Antibody Fv variants against an alphaproteobacterial SecA target

This site asks a binder to cover small and aromatic side chains on a set of strands while accommodating the carboxylates and basic groups around them, which are costly to strip of water. It belongs to an alphaproteobacterial sequence annotated as protein export cytoplasm protein SecA ATPase RNA helicase, possibly a single domain of it.

Target sequence: MCKGQAVATALISDDDRTRVTRFDFAPGSETGWHVHEYDYVIVTLTDCSMKMREPGDVEKETLIPAGTVYRRDKGIEHNVINAGASQMSFVEIELLE

Starting Fv: VH: QVQLQQSGPRLVRPSQTLSLTCAISGDSVSNGNYAWSWIRQSPSRGLEWLGRTAVGRYPLNYYAVSVKSRITVNPDTSRNQFTLQLNSVTPEDTALYYCARGILRPLRVYGFDYWGQGTLVTVSS VL: QSALTQPASVSGSPGQSITISCTGTSSDFKHLRGVSWYQQHPDKAPKVLLYDVSKRPSGVSSRFSGSKSGNTASLTISGLQAEDQADYHCSSRDKRLRIVFGGGTKLTVL

Binder residues are marked HC (heavy chain) or LC (light chain), and unmarked residues are the target's. Numbering is sequential along each chain and follows no antibody scheme. All structures and outcomes are computational predictions, untested by experiment.

1. LC D94Y was predicted to be deleterious relative to the starting Fv, the initial working design. The aspartate, in CDR-L3, only grazed Y38, yet with tyrosine the complex could not be placed reliably. So faint a contact does not explain the loss, though the aspartate may have helped shape the loop.

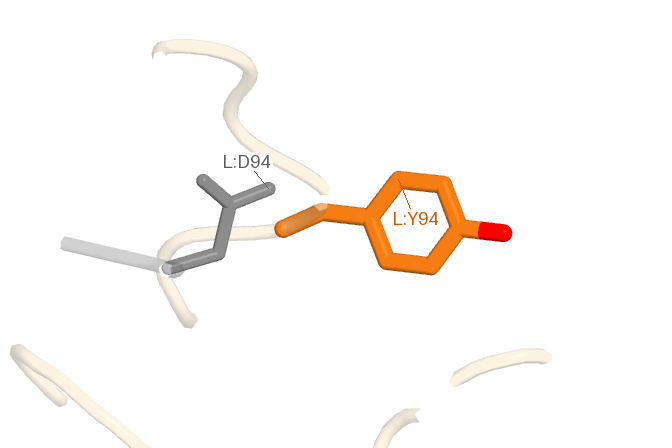
LC D94Y, with the old side chain gray and the new one orange; target residues, blue in the close-ups, are too distant to appear here. In every panel, a dashed line is a polar contact in that particular model; the text counts only contacts that most of the models share.

2. HC L107V underperformed in silico. The leucine, in CDR-H3, rested on A8 and T21, whereas valine gave no dependable binding geometry. Being shorter and branched near the backbone, valine probably could not reach these small strand residues.

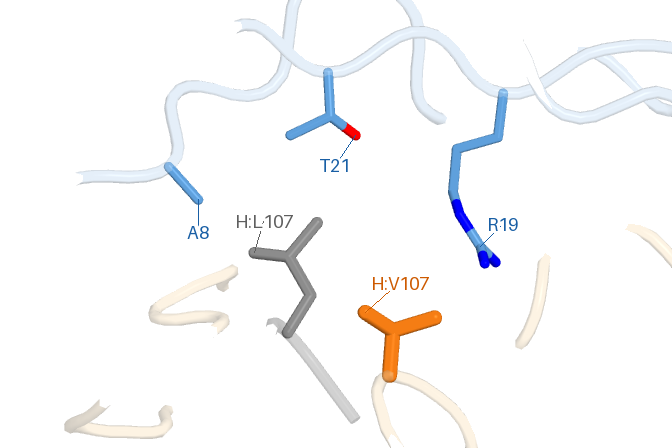
HC L107V beside target A8, R19 and T21.

3. LC R33F was computed to be favorable and became the working design. The CDR-L1 arginine had lain against E37 and hydrogen-bonded to its backbone, but sat near the positive charge of K74. Phenylalanine covered both E37 and Y38, so extra packing and relief from repulsion plausibly outweighed the lost bond. Among other shifts, HC Y58 gained a backbone hydrogen bond with A10.

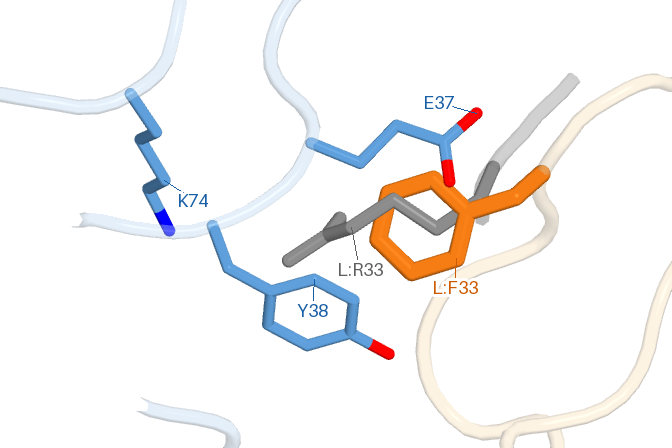
LC R33F with target E37, Y38 and K74.

4. LC L97D was expected to reduce affinity and was dropped. This CDR-L3 mutation exchanged packing against R19 for a salt bridge to it. An ion pair often fails to repay the cost of dehydrating its charges, which may be why leucine suited the arginine better.

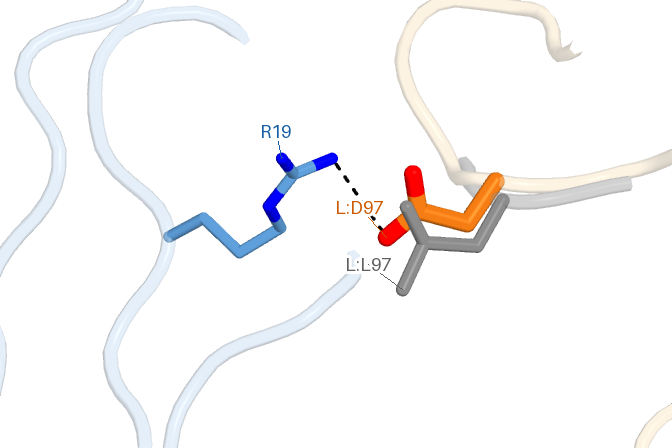
LC L97D next to target R19.

5. HC R108E was predicted to be strongly deleterious. Although close to R19, the CDR-H3 arginine formed salt bridges with E37 and E94. Glutamate left the complex without a reliable arrangement, presumably because repulsion from two acids outweighed any attraction to R19.

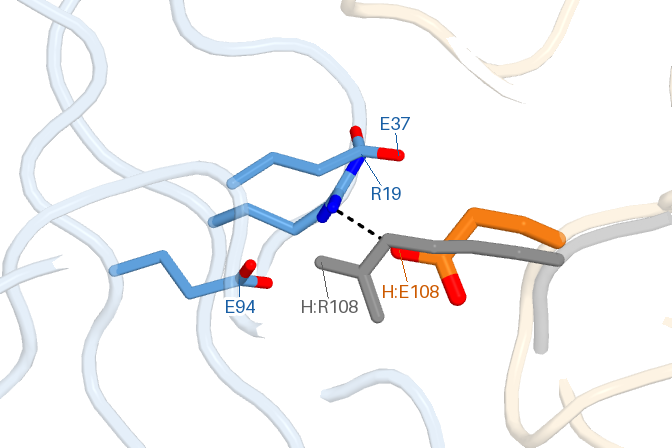
HC R108E among target R19, E37 and E94.

6. With HC Y110K, the design underperformed by a wide margin in silico. The CDR-H3 tyrosine merely brushed H34, V35 and E37, yet the lysine variant could not be positioned with confidence. The contacts leave this unexplained; perhaps the ring supported the binder's own loops.

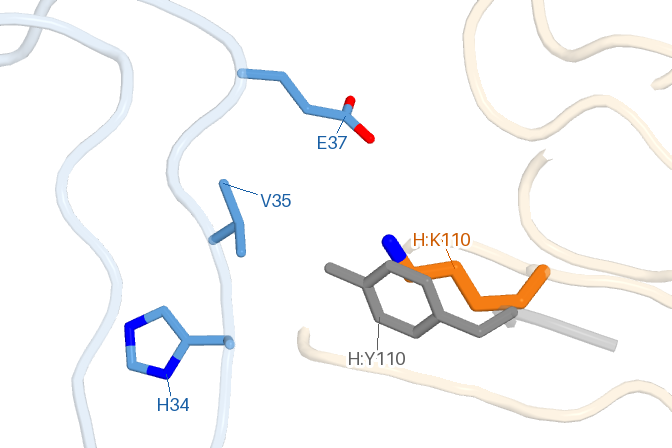
HC Y110K near target H34, V35 and E37.

7. LC F33E was computed to be highly unfavorable, so phenylalanine stayed. Its ring had covered E37 and Y38, and no trustworthy complex emerged with glutamate. The likely penalty was twofold: less nonpolar surface and a negative charge beside E37.

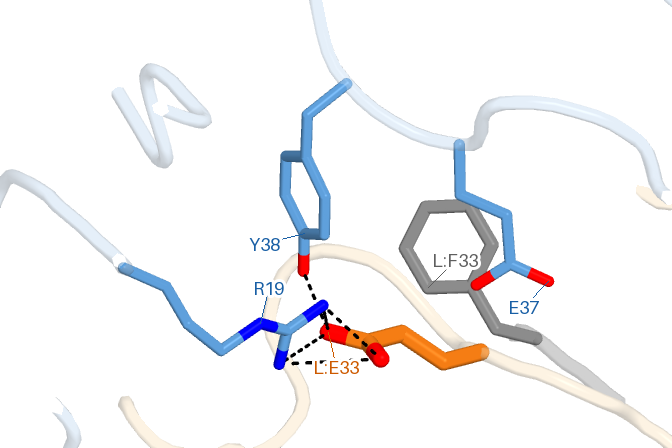
LC F33E with target R19, E37 and Y38.

8. HC P106L + LC S54N outperformed the working design in silico, and both mutations were kept. In CDR-H3, leucine retained the proline's contacts with F23 and T31 but not H34. LC position 54, in CDR-L2, had no consistent target contact before or after. Elsewhere, LC R96 gained a salt bridge to D14 and HC L107 left T21. A leucine against F23 is chemically sensible, but neither mutation was tested alone.

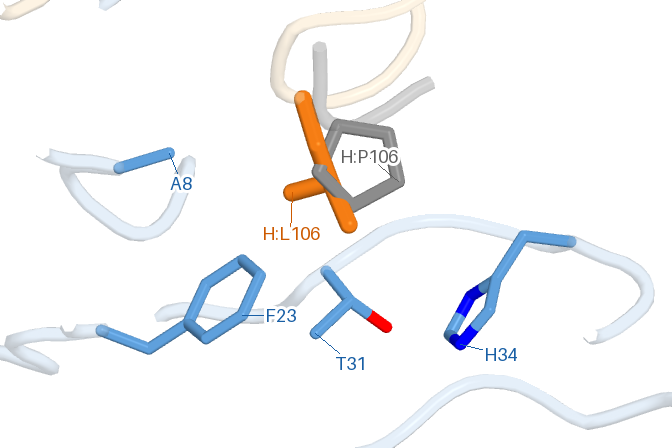
HC P106L beside target A8, F23, T31 and H34.

9. HC P59Q was predicted to be beneficial and was carried forward. The CDR-H2 proline had skimmed A10, and glutamine made no lasting contact. Its neighbour HC Y58, however, traded V7 packing and its backbone bond with A10 for packing on A10 and a hydrogen bond to D24. HC Y62 reached L11, while HC R57 lost its bond to Q5. The benefit therefore looked indirect, as though removing proline let the loop resettle.

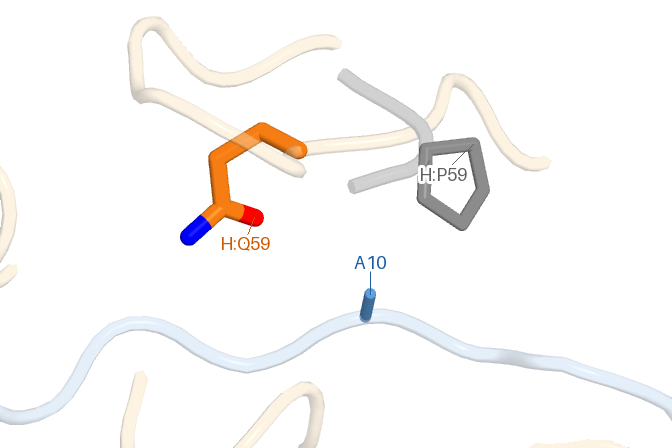
HC P59Q near target A10.

10. HC R105Y + LC F33L was expected to reduce affinity sharply. The CDR-H3 arginine had lightly touched T31 and W33, whereas tyrosine lay along T31 to H34 and hydrogen-bonded to the backbones of T31, G32 and W33. The LC leucine still met E37 and Y38, although HC Y58 lost its bond to D24. These largely richer contacts did not account for the result, and the pair was discarded.

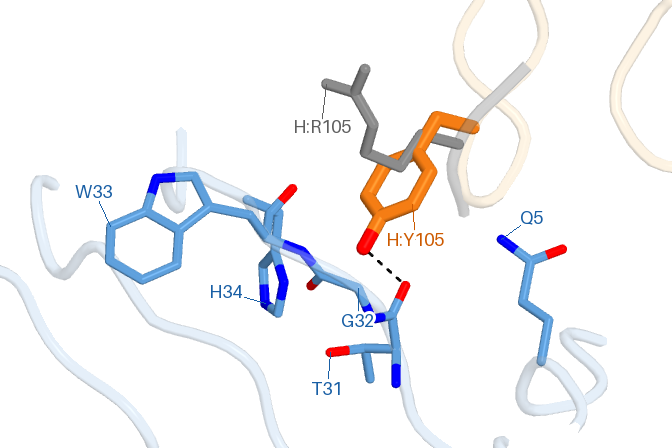
HC R105Y with target Q5, T31, G32, W33 and H34.

11. LC R96E underperformed severely in silico. The CDR-L3 arginine had formed salt bridges with D14 and D16, lain against D14 and D15, and hydrogen-bonded to the D14 backbone. Glutamate made only glancing contacts, consistent with repulsion from three consecutive aspartates. The binder also shifted, breaking the contacts of HC Y58 with A10 and D24 and of HC Y62 with L11.

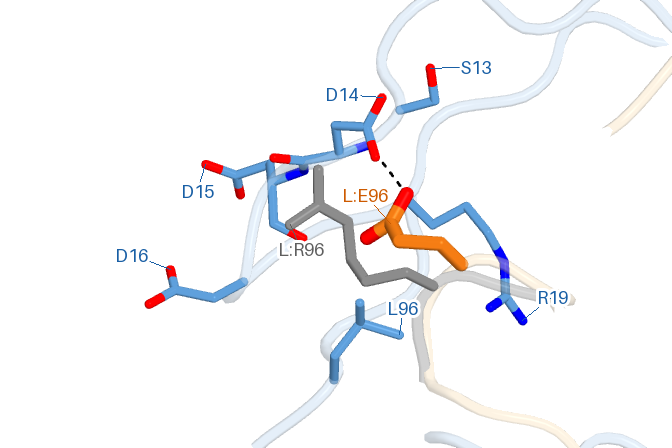
LC R96E by target D14, D15, D16 and R19.

12. On its own, LC F33L was computed to be unfavorable. Leucine touched E37 and Y38 just as phenylalanine did, so the broad, flat ring may simply have fitted them better. The loss was smaller than in design 10, suggesting that HC R105Y had added a penalty there.

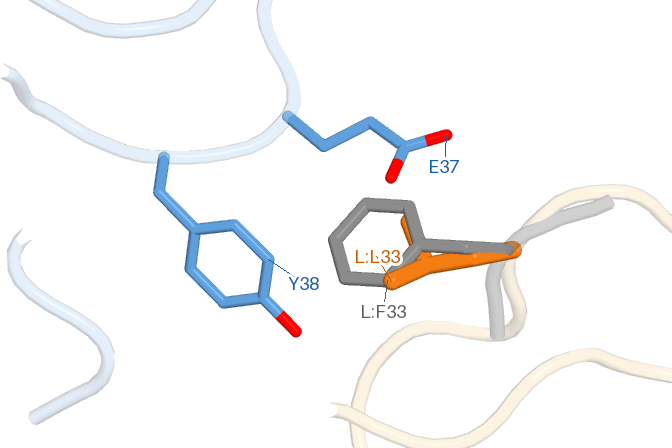
LC F33L against target E37 and Y38.

13. HC Y58Q + LC R93K was predicted to be very deleterious. The CDR-H2 tyrosine had spanned A8, T9, A10 and D24, while glutamine offered only a hydrogen bond to T9. In CDR-L3, lysine preserved the arginine's salt bridge to E37. The binder moved, taking HC Y62 and HC L107 off L11. Lost aromatic packing is a plausible cause, but the two mutations were not separated.

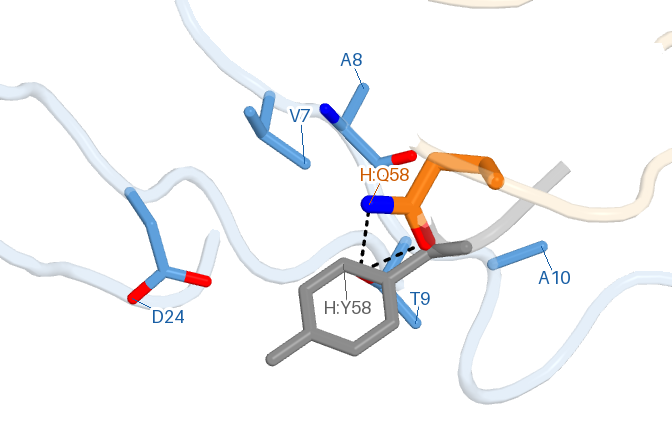
HC Y58Q alongside target V7, A8, T9, A10 and D24.

14. HC R105H was expected to enhance affinity and joined the working design. In place of the arginine's faint contacts with T31 and W33, histidine hydrogen-bonded to the T31 backbone and rested on G32. Glycine leaves the main chain accessible, which probably suits a compact polar ring better than a long arginine or bulky tyrosine.

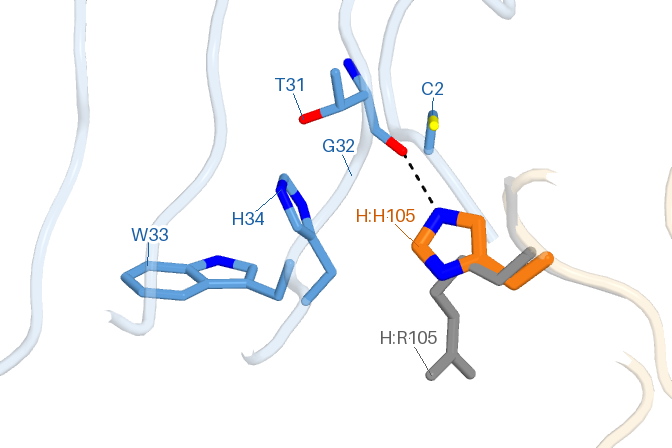
HC R105H with target C2 and T31 through H34.

15. HC H105N underperformed in silico, leaving histidine in place. Asparagine hydrogen-bonded to the backbone of W33 instead of T31 and gave up the packing on G32. New salt bridges from HC K68 and LC R98 to D14 did not rescue it. A backbone hydrogen bond apparently needed the ring's close fit as well.

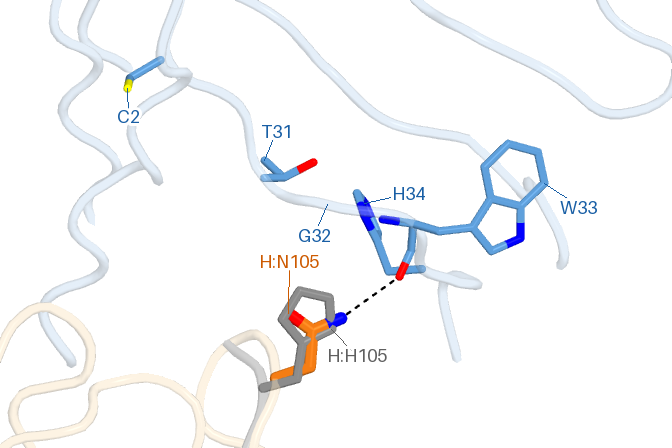
HC H105N with target C2 and T31 through H34.

Design 14 was the best overall, carrying HC P59Q + HC R105H + HC P106L + LC R33F + LC S54N. It far outperformed the starting Fv in silico, and its interface was predicted with confidence.

Final Fv: VH: QVQLQQSGPRLVRPSQTLSLTCAISGDSVSNGNYAWSWIRQSPSRGLEWLGRTAVGRYQLNYYAVSVKSRITVNPDTSRNQFTLQLNSVTPEDTALYYCARGILHLLRVYGFDYWGQGTLVTVSS VL: QSALTQPASVSGSPGQSITISCTGTSSDFKHLFGVSWYQQHPDKAPKVLLYDVNKRPSGVSSRFSGSKSGNTASLTISGLQAEDQADYHCSSRDKRLRIVFGGGTKLTVL

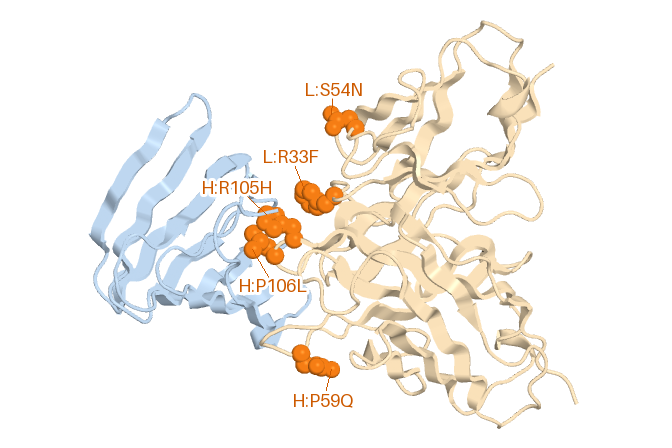
The whole final complex, with the target pale blue, the binder pale orange and side chains that differ from the start as orange spheres.

The predictions favor positive side chains facing this target's acids: LC R96 at D14 to D16, and HC R108 at E37, where LC R93 also pairs. They favor nonpolar packing alongside, with phenylalanine at LC 33 over E37 and Y38, and leucines at LC 97 against R19 and at HC 107 on the strand around A10. Tyrosine at HC 58 on A8 and T9, and leucine at HC 106 on F23, T31 and H34, also carry the modelled interface, though each was varied only in a pair. Histidine is preferred at HC 105 against T31 and G32, and glutamine over proline at HC 59.

They disfavor carboxylates facing the acidic patches, smaller side chains at LC 33 or HC 107, and trading leucine packing for a salt bridge to R19. They also argue for keeping LC D94 and HC Y110, whose light contacts understated the predicted cost of replacing them.